A binder for this nucleotidyltransferase from Verrucomicrobiota faced a chemically mixed site. Oily and aromatic side chains lay beside acidic groups, histidines and exposed backbone, so covering the greasy surface also meant accommodating its polar neighbours.

Target sequence: MSGLRNVEEAAALLAAIAQAAEKRGLPFLLIGGLAVVEHGYGRTTDDMDLMIRRADQAAWIELFAALNYRPWQDGGSFMQFELATGKGTPLDIMLIGDETFSQLHAGAVRRTVLGVEVPLPNLSHLLALKFHAIRHTRGSRGMKDMGDVASLIEVNHVDVTTPEFRELCDKYGTAELYDYCQRNYGGKN

Starting binder, a 64-residue miniprotein: MILEHEIKTLEEMYKAVDEVDRNPDRFSERDLRIVKKAYDTFLALSAFTPDFSKYPVDMVLRLR

Co-folded model of the target and the binder:
């Protein structure tokens, strides 16, 4: 598992972020690889990914600066941070509009990640993100997202035969993805 | 390699990703991480925005 020698540092960083965010009234969602493994360690991840409101960007930059994290890439709707004094856990953020963030955050579930209770997108929102990525992805990038979907279905015992699952595939995914899920998981929930 | 691209459409995002995927040796590890994060962000924004084509694109890739 890449980054394992830094697990204590990542846990301390996440705890510091969660504590500072609560004190400052800054909501966030933990996303990315850490969010995929809600109850297990199904794949390695070497960075920490957060989703925040775009309107809160300046306050978050100040929060990260207090933790000695400085931005090294500003892509507009995403930013990437690194520890100013040396190598640490890479820290990336996704900046999302208020209405979309409120929708995702209202559905969020709280889970213990690296010993810290943090909000995550709920299972339906995580699947929607992965289905959408699969719908619009070409080449090798789609293989990782398919693996994440398989892991989410298996770990969370998702019943792929429900009308709700069909609807999610129709809205965000593809008919091919739905058929795949039926063939591989449709009789073994 | 010094590139600055505004990403306004799915097609523009796919072109940048395809170029990197076809020629990964031409890009630094930092550039690859930039493209990956831009890609993930663009997809997330478009997933939950009902009419993505009407929202201002606010993504810039700065590759070195």
């Amino acid at each position: 598992m890449s980054g394992l020698r830094n697990v204590e540092e990542a846990a301390a960083l996440l705890a510091a972020i969660a504590q500072a965010a609560e004190k400052r009234g800054l909501p966030f969602l933990l996303i990315g690889g850490l969010a995929v493994v809600e109850h297990g360690y199904g794949r390695t991840t070497d960075d920490m990914d957060l989703m925040i409101r775009r309107a809160d960007q300046a306050a978050w930059i100040e929060l990260f600066a207090a933790l000695n994290y400085r931005p090294w890439q500003d892509g507009g709707s995403f930013m990437q941070f690194e520890l100013a004094t040396g190598k640490g856990t890479p820290l990336d953020i996704m900046l999302i509009g208020d209405e979309t963030f409120s929708q995702l955050h209202a559905g969020a579930v709280r889970r213990t990640v690296l010993g810290v209770e943090v909000p995550l997108p709920n299972l339906s929102h995580l699947l929607a993100l992965k289905f959408h990525a699969i719908r619009h992805t070409r080449g090798s990038r789609g293989m990782k997202d398919m693996g994440d979907v398989a892991s989410l279905i298996e770990v969370n015992h998702v019943d792929v035969t429900t009308p709700e699952f069909r609807e999610l595939c129709d809205k965000y995914g593809t008919a091919e993805l739905y058929d795949y899920c039926q063939r591989n998981y449709g009789g073994k929930n | 390699m010094i590139l600055e691209h505004e990403i306004k459409t799915l097609e523009e995002m796919y072109k940048a990703v395809d170029e990197v995927d076809r020629n990964p040796d031409r890009f630094s590890e930092r550039d690859l991480r930039i493209v990956k994060k831009a890609y993930d962000t663009f997809l997330a924004l478009s997933a939950f925005t009902p009419d993505f084509s009407k929202y201002p694109v606010d993504m810039v890739l700065r590759l070195r």

All structures and binding effects described here were computed, and only experiments could confirm them.

The first design put arginine in place of Lys37, on the binder's second helix, and the replacement was predicted to be neutral. Lysine had formed a salt bridge with the target's Asp49 and rested against Phe78, Gln80 and Asp92. Arginine's broader charged group bridged both aspartates, but with no evident advantage, so lysine stayed.

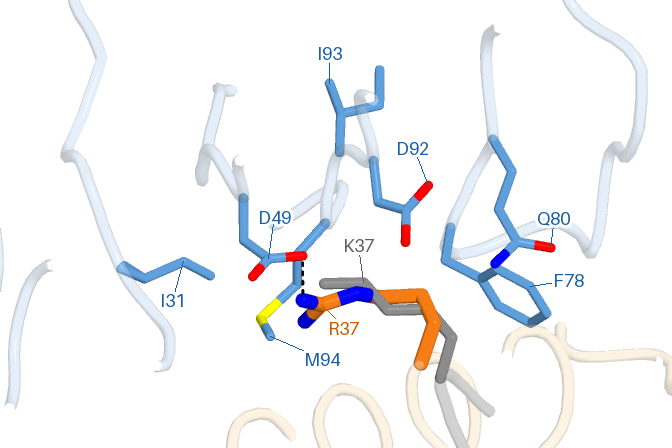
Arginine in place of Lys37 near the target's Asp49, Phe78 and Asp92, with the old side chain gray, the new one orange and target residues blue. Throughout, dashed lines are the polar contacts of just the one model drawn; the description keeps to bonds found in a majority of the models.

Valine in place of Thr41, together with serine in place of Ala47, gave a much poorer predicted binder. Thr41 had sat against the target's Ser77, Phe78 and Met94, while Ala47 touched its His132 and hydrogen-bonded to it through the backbone. No reliable binding arrangement emerged, leaving it unclear whether removing one hydroxyl or adding the other mattered more.

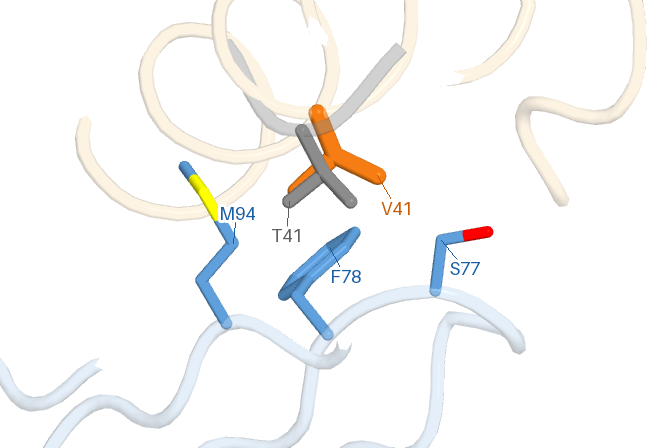
Valine in place of Thr41, beside the target's Ser77, Phe78 and Met94.

With tyrosine in place of Arg30, leucine in place of Lys37 and valine in place of Thr41, predicted affinity fell sharply. The model could not place this binder with certainty. Losing the positive charges that had paired with the target's Glu82 and Asp49 was a plausible cause, though the valine may also have contributed.

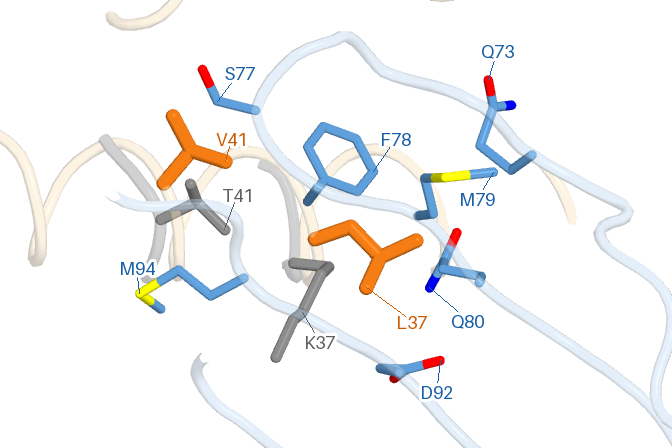
Leucine in place of Lys37 and valine in place of Thr41, overlaid on the earlier pose near the target's Phe78, Asp92 and Met94.

A design with glutamine in place of Ala47 and valine in place of Phe48 underperformed badly in silico. Phe48 had nestled among the target's Thr100, Leu104, Ala128, Leu129 and Tyr172. Valine might have underfilled that pocket, or glutamine crowded the target's His132, but the binding geometry was too uncertain to tell.

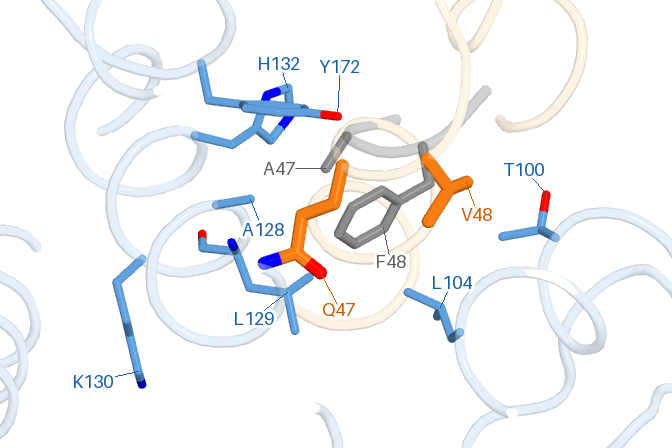
Valine in place of Phe48 and glutamine in place of Ala47, overlaid on the earlier pose near the target's Leu104, Leu129, His132 and Tyr172.

Phenylalanine in place of Tyr39, leucine in place of Ala44 and asparagine in place of Asp58 together raised predicted affinity. Ala44 had reached only the target's Met94, whereas leucine also met Met51 and Leu129. Phe39 gave up tyrosine's hydrogen bond to the target's Thr137, and Asn58, on a binder strand, lost the backbone bonds to its Ser77. Fuller hydrophobic packing may have outweighed those losses, although no replacement was tested alone. All three were carried forward.

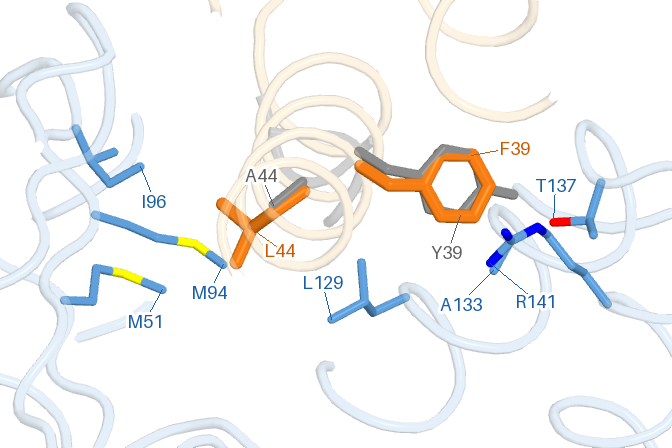
Leucine in place of Ala44 and phenylalanine in place of Tyr39, with the target's Met51, Met94, Leu129, Thr137 and Arg141.

Phenylalanine in place of Ile34 and isoleucine in place of Ser46 were predicted to be strongly deleterious as a pair. Position 34 traded contact with the target's Trp72 for Phe78 and Gln80, keeping Gln73. Ile46 still touched the target's His132 but lacked serine's hydroxyl and lost the hydrogen bond. Either change could have been costly.

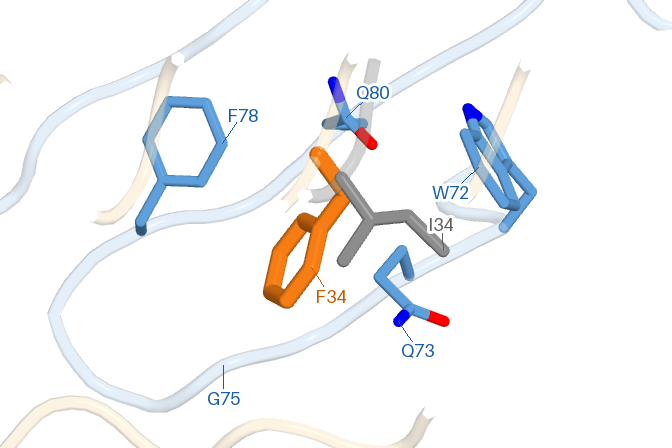
Phenylalanine in place of Ile34, near the target's Trp72, Gln73, Phe78 and Gln80.

Alanine in place of Val57 left predicted affinity essentially unchanged. Both residues only grazed the target's Ser77, so trimming this strand position probably sacrificed little. Valine was retained.

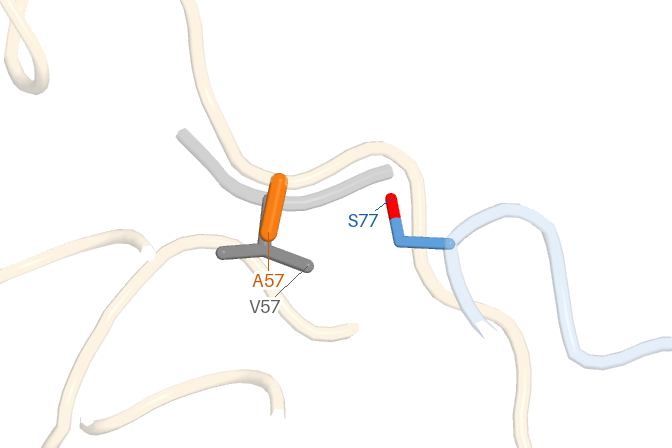
Alanine in place of Val57, beside the target's Ser77.

Asparagine in place of Arg33 made a poorer predicted binder. In the best design so far, this arginine formed salt bridges with the target's Asp47 and Asp92 and leaned on Pro90. Short, uncharged asparagine managed only a hydrogen bond to the target's Gln80, suggesting that the acidic patch called for reach and positive charge.

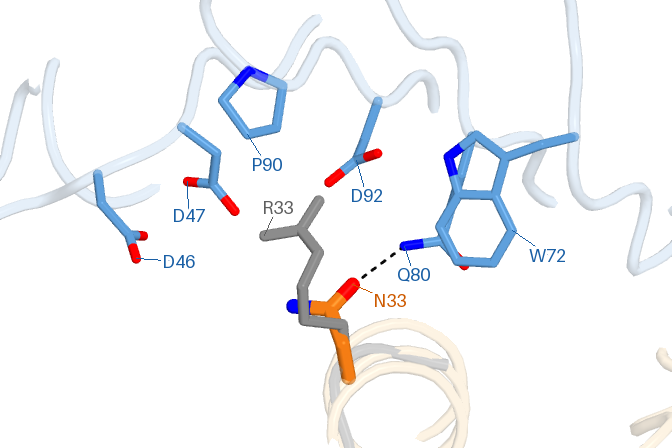
Asparagine in place of Arg33, near the target's Asp47, Gln80, Pro90 and Asp92.

With glutamine in place of Arg30, predicted affinity fell. Glutamine preserved the packing against the target's Trp72 but not the salt bridge to Glu82, and a distant bridge from the binder's Asp21 to the target's Arg141 also disappeared. Covering the tryptophan apparently did not make up for the missing charge.

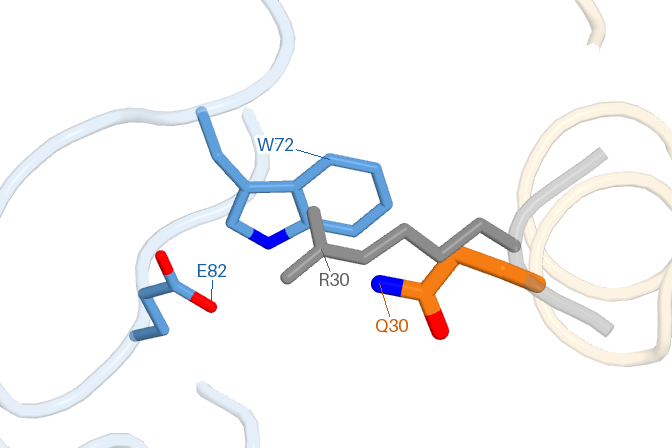
Glutamine in place of Arg30, with the target's Trp72 and Glu82.

Leucine in place of Ala47, methionine in place of Phe48 and tryptophan in place of Asn58 lowered predicted affinity steeply. The design added bulk beside the target's His132 and its Gly75 to Ser77 loop, while removing the ring from the Leu104 pocket. It yielded no dependable model of the complex, so the cause remained open.

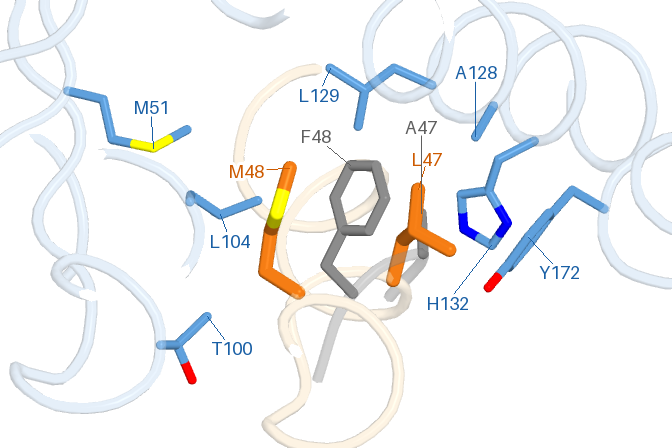
Methionine in place of Phe48 and leucine in place of Ala47, near the target's Leu104, Leu129, His132 and Tyr172.

On the binder's first helix, phenylalanine in place of Tyr14 and isoleucine in place of Pro24 outperformed the best design so far in silico. Tyrosine had hydrogen-bonded to the backbone of the target's His136 and Arg138, while phenylalanine simply lay against His136 and Thr137. Neither residue at position 24 made lasting contact. Elsewhere, the binder's Pro56 and Asn58 gained backbone bonds to the target's Ser77 and Gly75. The local contacts did not explain the gain, which may have reflected a shift in how the binder sat. Both replacements were kept.

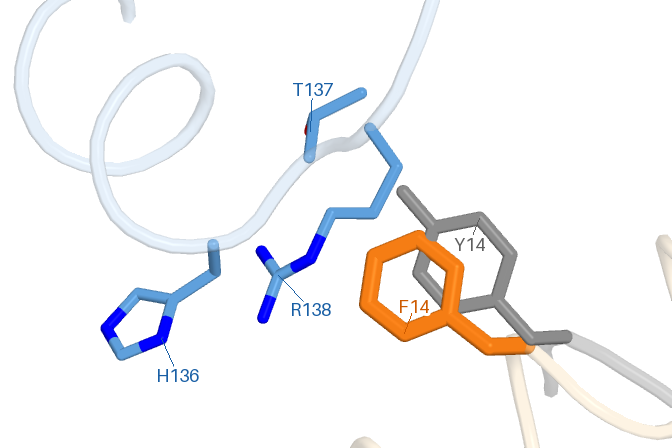
Phenylalanine in place of Tyr14, beside the target's His136, Thr137 and Arg138.

Leucine in place of Phe39, combined with histidine in place of Asp40, was predicted to be highly deleterious. Both original residues had engaged the target's Arg141, one by packing and the other through a salt bridge. Leucine hardly reached it, and histidine merely brushed the target's Met94. Loosening this hold on the arginine probably accounted for the drop.

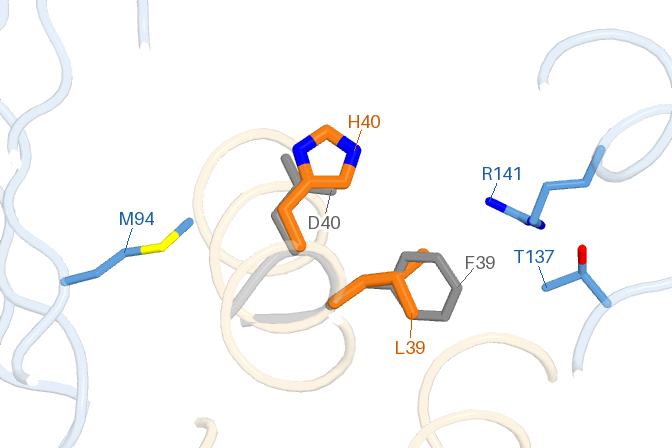
Leucine in place of Phe39 and histidine in place of Asp40, with the target's Met94, Thr137 and Arg141.

Arginine in place of Leu43 and leucine in place of Phe48 produced a far poorer predicted binder. Arg43 gained a salt bridge to the target's Asp145, but the position lost its backbone bond to His132. Leu48 still reached the target's Leu104 and Leu129, yet missed His125, Ala128 and Tyr172. The new charge pair seemingly could not offset these losses.

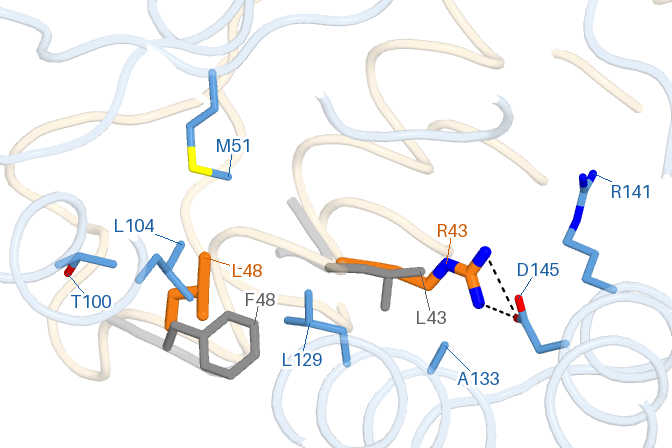
Leucine in place of Phe48 and arginine in place of Leu43, near the target's Leu104, Leu129, Ala133 and Asp145.

A design carrying leucine in place of Ala38, phenylalanine in place of Ser46 and leucine in place of Pro56 underperformed by a wide margin in silico. The original residues had met the target's Phe78, His132 and Ser77, respectively. Larger side chains may have crowded these contacts, but no trustworthy structure was available to check.

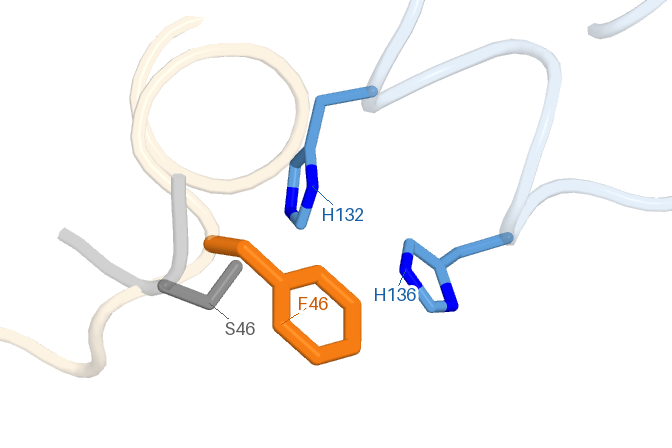
Phenylalanine in place of Ser46, overlaid on the earlier pose beside the target's His132 and His136.

Phenylalanine in place of Met13 was predicted to be beneficial, and it was kept. Methionine had made no consistent target contact, and the ring only skimmed the target's His136 and Thr137. However, the binder's Leu43 and Ala47 regained contacts with the target's His132, and Leu44 reached its Ile96. The effect was probably indirect, perhaps through better seating of the helices.

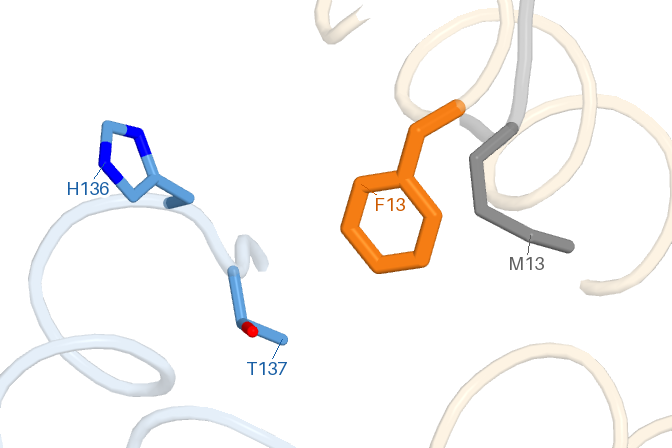
Phenylalanine in place of Met13, near the target's His136 and Thr137.

That design was the best overall, a far better predicted binder than the start, with a confidently modelled interface. It carried the replacements Phe13, Phe14, Ile24, Phe39, Leu44 and Asn58.

Final sequence: MILEHEIKTLEEFFKAVDEVDRNIDRFSERDLRIVKKAFDTFLLLSAFTPDFSKYPVNMVLRLR

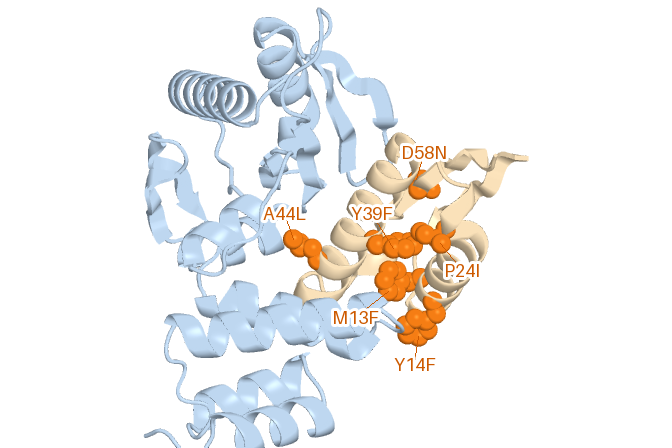
The final complex, with the target pale blue, the binder pale orange and side chains that differ from the start as orange spheres.

For this target, the predictions favored a second helix with a positively charged beginning and a hydrophobic end. Arginines at binder positions 30 and 33, and lysine or arginine at 37, suited the target's Glu82, Asp47, Asp49 and Asp92, while the binder's Asp40 complemented its Arg141. Leucine at 44 covered the target's Met51, Met94, Ile96 and Leu129, and phenylalanine at 48 filled the pocket between Leu104 and Tyr172. Phenylalanines at 13 and 14 accompanied further predicted gains, though why was less clear.

The predictions argued against neutralizing Arg30 or Arg33. They also favored keeping the binder's Thr41 and Phe48, and leaving Ser46 and Ala47 small beside the target's His132, with the caveat that these positions were only ever changed alongside others.